# Side-chain swaps in a nanobody against a SnoaL-like protein

The target is a SnoaL-like domain-containing protein from Lentilactobacillus.

Target sequence: MSEKEQTINQYFQLSDQASKSQAALHSIIELFADDAEIFGATGETCAGTKAITNFFTDFFNRNVKLKHLCHVFMADNHYKAEWAVSGQKKTGDLFALHGYDTYEFDSTNHIKYLKVTIAN

Starting nanobody, numbered sequentially along the chain: QVQLQESGGGLEQPGGSLRLSCATSGVSSRRLIMGWYRQAPGKQRELVATFGSRLGADYADFVEGRFTISRDNAKNTVYLQMNGLRPEDTAVYYCHAALWDAATNEELHYWGQGTQVTVSS

Nothing here was measured, and every structure and outcome is a computed prediction.

1. The binder with E107G was predicted to bind far less avidly than the starting design. In the binder's CDR3 loop, E107 had hydrogen-bonded to target S21 and rested against target A23. With glycine there, no reliable binding pose emerged. Glycine has no side chain and loosens the backbone, and either property might have mattered.

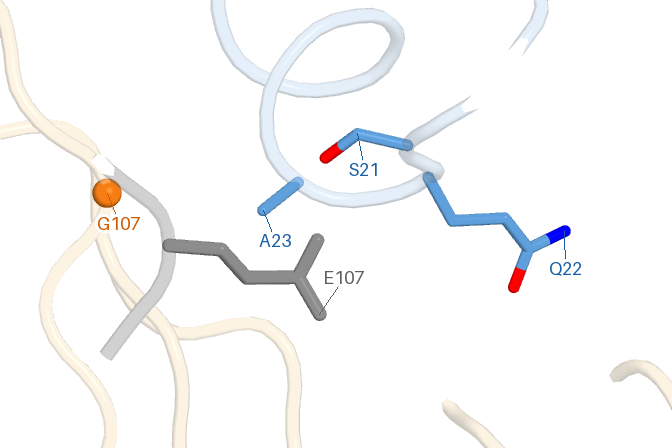
E107G is shown near target S21, Q22 and A23, with the old side chain gray, the new one orange and target residues blue in all close-ups. In every panel, a dashed line is a polar contact in that particular model; the description keeps to bonds found in a majority of the models.

2. The model suggested that E107T left affinity lower than before. Threonine kept a hydrogen bond to target S21 but lost the contact with A23. The bond alone was apparently not enough, and glutamate's longer reach probably helped it serve both residues. E107 stayed.

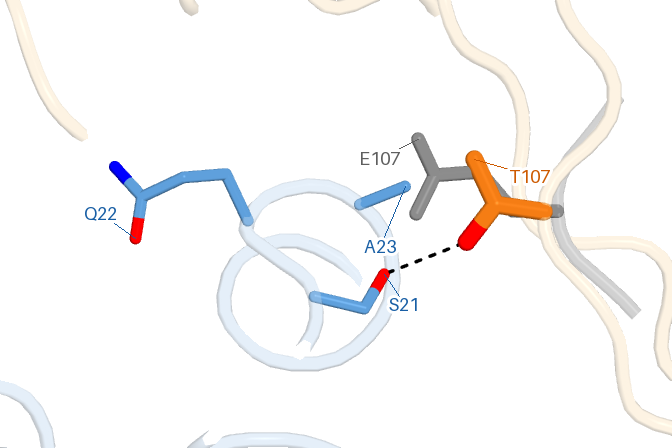
E107T is shown with target S21, Q22 and A23.

3. L55S, placed in the starting design, shifted predicted binding unfavorably. Leucine in CDR2 had lain against L25 and H26 on a target helix, whereas serine only grazed target T53. Binder R30 gained a backbone hydrogen bond to H26, but this did not compensate. A small polar side chain seemed a poor substitute for leucine's hydrophobic cover.

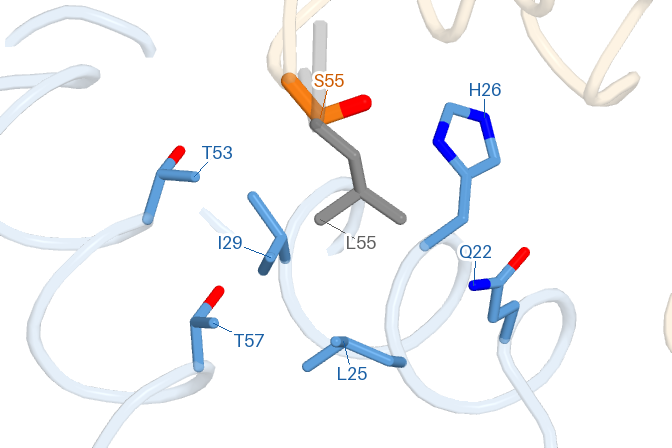
L55S is shown with target L25, H26, I29 and T53.

4. The binder bearing G52T underperformed the starting design in the prediction. Threonine pressed against target H26, which this CDR2 glycine had only brushed. However, binder S53 lost its hydrogen bond to H26, and binder L55 lost contact with the same histidine. The added bulk probably gained its contact at its neighbors' expense.

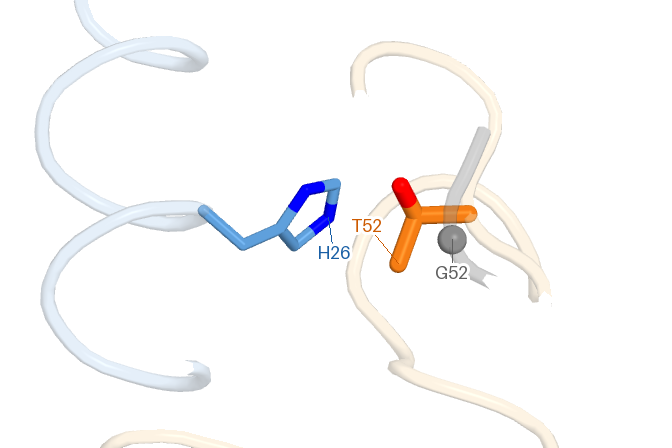
G52T is shown beside target H26.

5. The binder with L99F was expected to bind about as avidly as the starting design. Leucine and phenylalanine at this CDR3 position each made only glancing contact with target A23. The ring apparently found no extra surface to use, and L99 was retained.

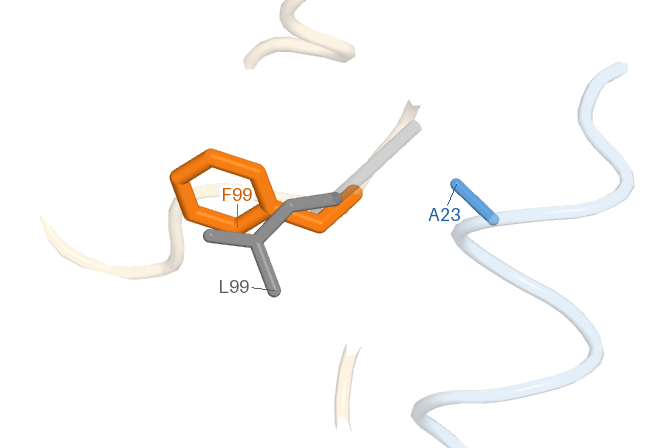
L99F is shown beside target A23.

6. R54V left modelled affinity lower than before. This CDR2 arginine had formed salt bridges with target E30 and D34, hydrogen-bonded to T49, and lain along I29, E30 and T49. Valine touched only H26 and I29. Short and uncharged, it could not pair with the acidic residues, which likely explained the loss.

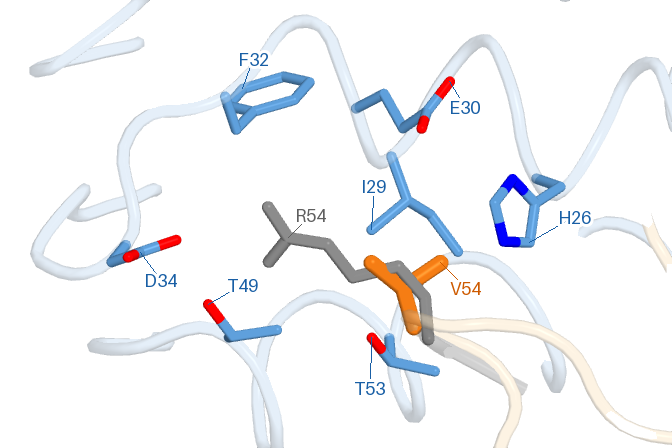
R54V is shown with target H26, I29, E30, D34 and T49.

7. A102Y shifted predicted binding favorably. Alanine in CDR3 had scarcely reached target Q10, but tyrosine settled against Q10 and L14 and made a backbone hydrogen bond with Q13. Binder N105 also gained packing and a hydrogen bond with Q13, while binder E107 bonded to the backbone of target Q22. The large ring seemed to cover unused helix surface and help seat the loop. This mutant became the best design so far.

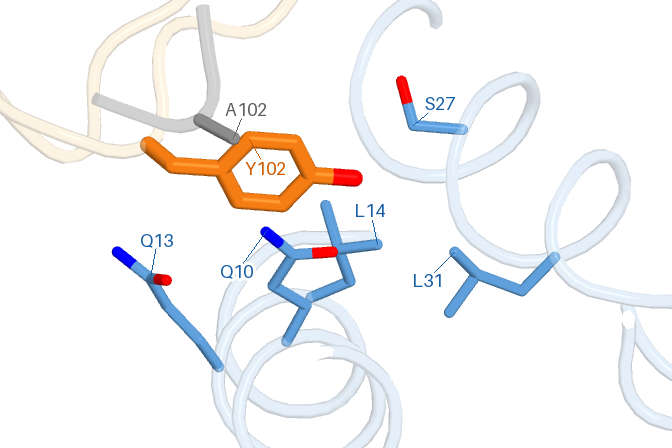
A102Y is shown with target Q10, Q13 and L14.

8. The binder bearing L32M was predicted to outperform the best design so far. Both side chains at this CDR1 position only skimmed target H26, so direct contact did not explain the gain. Elsewhere, binder R30 gained a backbone hydrogen bond to H26 as binder S53 lost one. Binder R54 exchanged its bond to target T49 for one to the backbone of I29. Flexible methionine may have let the loops settle differently. The swap was carried forward with A102Y.

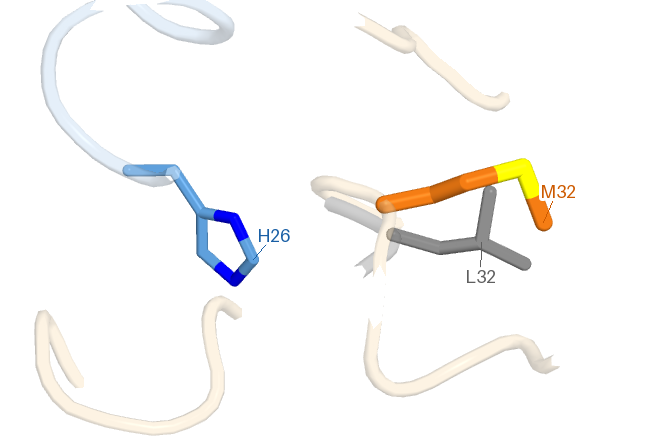
L32M is shown beside target H26.

9. The binder with A98I was expected to bind about as avidly as the best design so far. Isoleucine firmed up a marginal CDR3 contact with target A23, and binder R30, I33 and N105 gained packing against target E30, A23 and Q17, respectively. Binder E107, however, lost its hydrogen bonds to the backbone of Q22 and A23. Gains and losses plausibly cancelled, and A98 stayed.

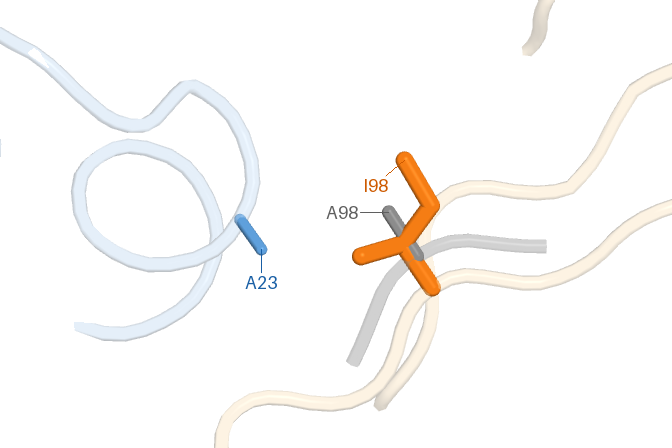
A98I is shown beside target A23.

10. The model suggested that R31A left affinity roughly where it was. Arginine and alanine in this CDR1 position were both at the very edge of contact with target H26. Unlike binder R54, this arginine had no salt bridge with the target to lose. The swap was not adopted.

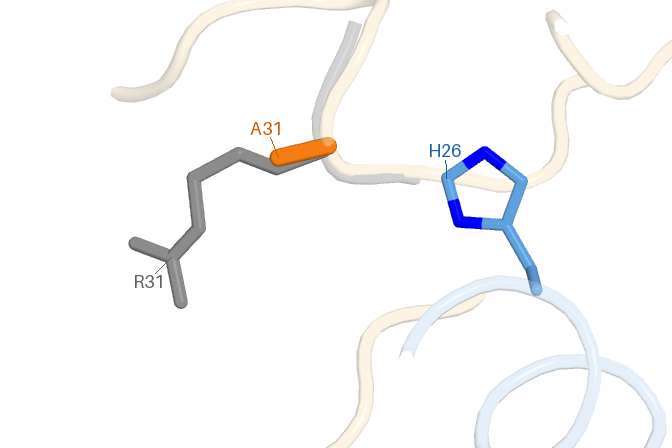
R31A is shown beside target H26.

11. G52T, now placed in the design carrying L32M+A102Y, shifted predicted binding strongly for the worse. Threonine again leaned on target H26, and binder L55 again lost that contact. Binder R54 traded its hydrogen bond to the I29 backbone for one to T49, and binder N105 moved its packing from Q13 to Q17. In both backgrounds, glycine appeared to leave room that CDR2 needed.

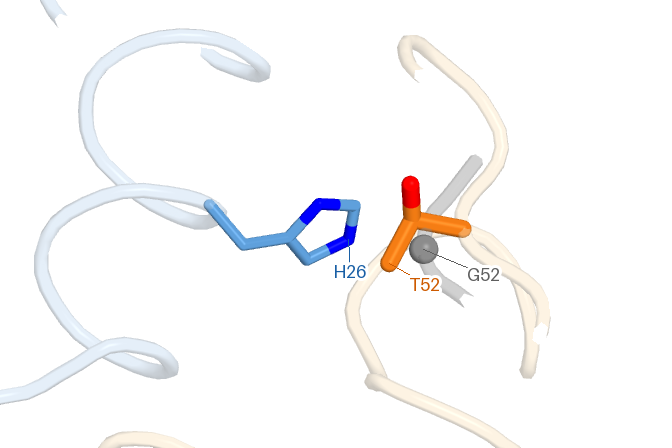
G52T in the L32M+A102Y background is shown beside target H26.

12. The binder bearing R54A underperformed the best design so far in the model. Alanine sat against target H26, I29 and E30 and made backbone hydrogen bonds with H26, E30 and T53. Binder S53 also replaced binder R30 in making a backbone bond with H26. These contacts apparently could not replace arginine's salt bridges and its bonds to the backbone of target I29 and F32.

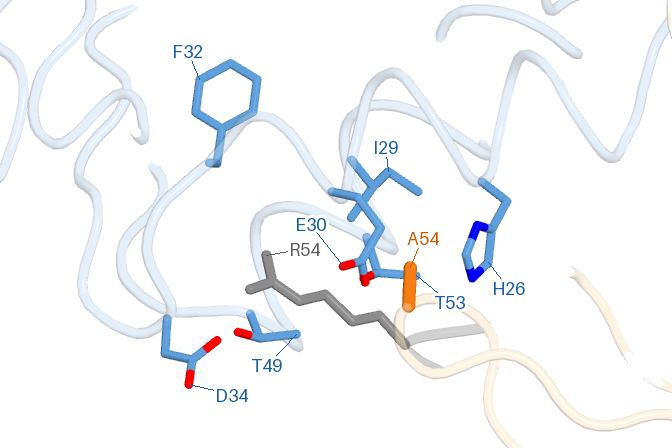
R54A is shown with target H26, I29, E30, F32, D34 and T53.

13. The binder with L55P was predicted to bind far less avidly than the best design so far. The pose shifted, and proline met target K50 and T53 in place of leucine's L25, H26 and I29. Binder R54 lost its packing against I29 and E30 and its bond to the I29 backbone. New contacts from binder R30 to D34 and binder S53 to L25 did not make up for this. Like serine, proline gave up leucine's patch, and its rigid backbone may also have distorted CDR2.

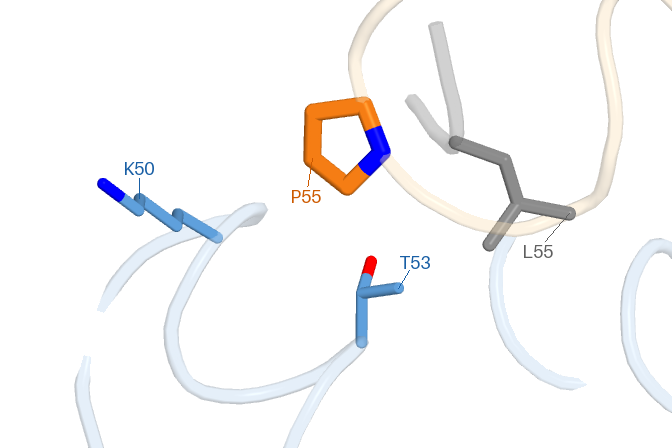
L55P is shown with target K50 and T53, with the old binder laid onto the new pose.

14. The model suggested that W100F left affinity higher than before. Tryptophan in CDR3 had covered target L14, Q17, S21, A23 and A24. Phenylalanine kept these contacts except for S21 and added Q13, while binder N105 shifted its packing from Q13 to Q17. The smaller ring perhaps fitted more comfortably between the helical residues while remaining hydrophobic. The mutant, now carrying L32M+W100F+A102Y, became the best design so far.

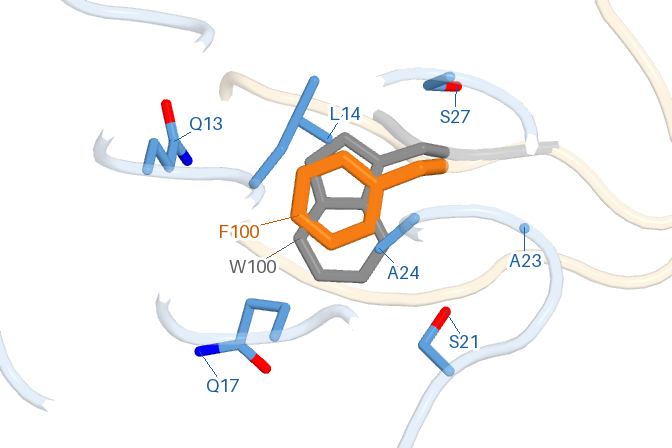
W100F is shown with target Q13, L14, Q17, S21, A23 and A24.

15. R54T shifted predicted binding unfavorably. Threonine nestled against target H26, I29 and E30 and made a backbone hydrogen bond with T53, while binder S53 gained a bond to E30. The salt bridges with E30 and D34 were again gone, suggesting that neutral polar contacts could not stand in for a long, positively charged side chain.

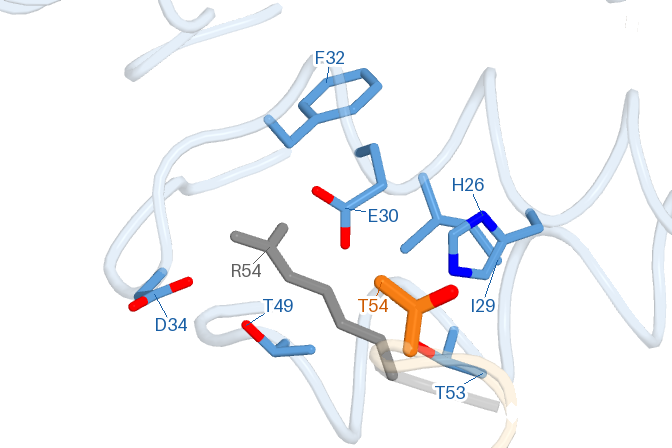
R54T is shown with target H26, I29, E30, D34 and T53.

16. The binder bearing Y102V fell far short of the best design so far in the prediction. Valine still touched target Q10, Q13 and L14, but the backbone hydrogen bond with Q13 disappeared. Binder R30 lost its backbone bond with H26, R54 its bond to the I29 backbone, and E107 its packing against S21, although S53 bonded to H26 and E30. Touching the same residues was not sufficient, and tyrosine's bulk may have set how the whole binder sat.

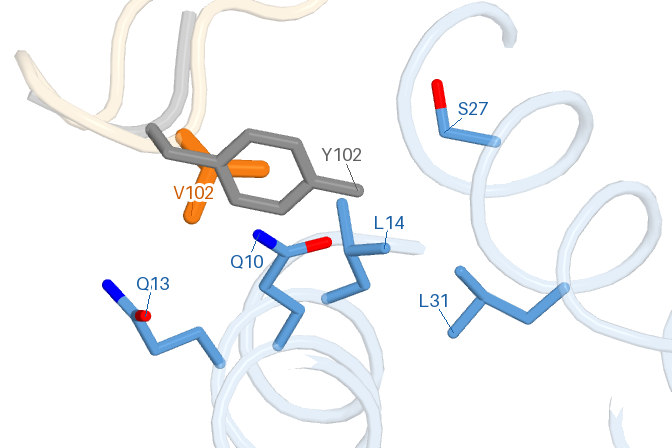
Y102V is shown with target Q10, Q13 and L14.

17. The binder with R54S was expected to bind far less avidly than the best design so far. Serine retained only a contact with target I29 and a hydrogen bond to E30. Like the other replacements here, it lacked arginine's salt bridges. It also offered little packing, which may explain the steeper drop.

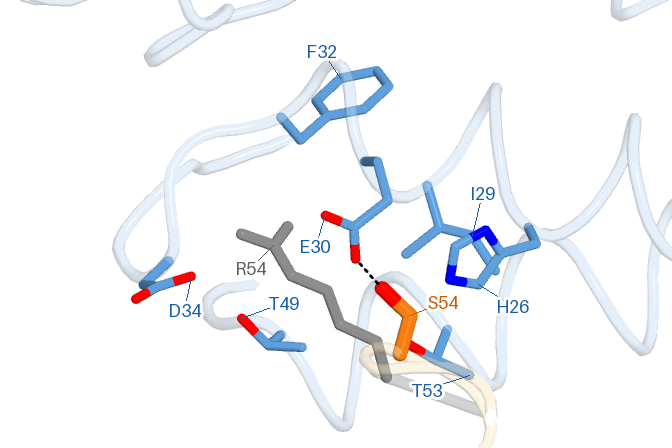
R54S is shown with target I29, E30, F32, D34 and T49.

18. Y102T left modelled affinity much lower than before. Threonine touched target Q10 and L14 but lost both the packing and the backbone hydrogen bond with Q13, and binder N105 also lost its bond to Q13. The bonds from binder R30, S53 and R54 rearranged as they had with valine. A hydroxyl group on a short side chain did not reproduce tyrosine's effect, which pointed to the ring's size and shape.

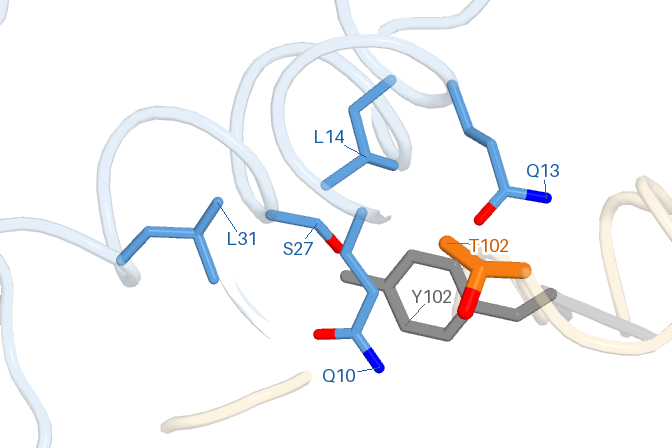
Y102T is shown with target Q10, Q13 and L14.

The best design overall carried L32M+W100F+A102Y. It was predicted to bind far better than the starting nanobody, and its interface was modelled with confidence.

Final sequence: QVQLQESGGGLEQPGGSLRLSCATSGVSSRRMIMGWYRQAPGKQRELVATFGSRLGADYADFVEGRFTISRDNAKNTVYLQMNGLRPEDTAVYYCHAALFDYATNEELHYWGQGTQVTVSS

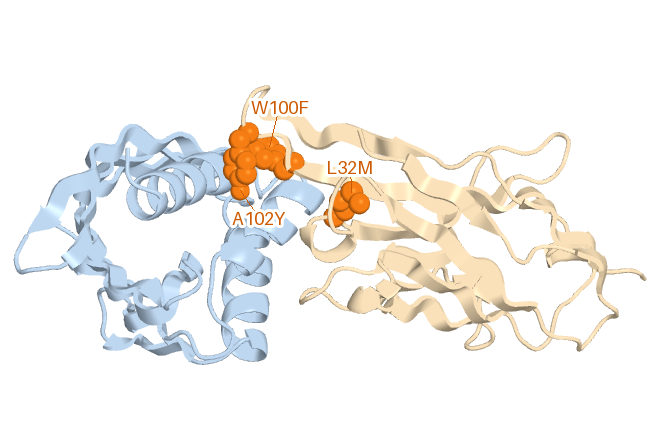
The whole final complex is shown with the target pale blue, the binder pale orange and the side chains that differ from the start as orange spheres.

For this target, the predictions favored aromatic side chains in CDR3 against the helical surface around Q10, Q13, L14 and Q17. Binder position 102 did best with tyrosine, and position 100, which also reached target A23 and A24, did better with phenylalanine than tryptophan. Position 107 favored a long polar glutamate beside target S21, Q22 and A23. Binder N105 supported this region through Q13 and Q17, though it was never varied.

In CDR2, the predictions favored arginine at 54 to pair with target E30 and D34, hydrophobic leucine at 55 against L25 and H26, and glycine at 52 to leave room near H26. In CDR1, methionine was preferred at 32, probably for indirect reasons. Binder R30 paired with target E30 and binder I33 lay against Q22 and H26, but neither position was tested.

The predictions argued against short neutral residues at 54, small residues at 102, serine or proline at 55, threonine at 52, and glycine or threonine at 107. The swaps tried at 31, 98 and 99, on the fringe of the interface, made little predicted difference.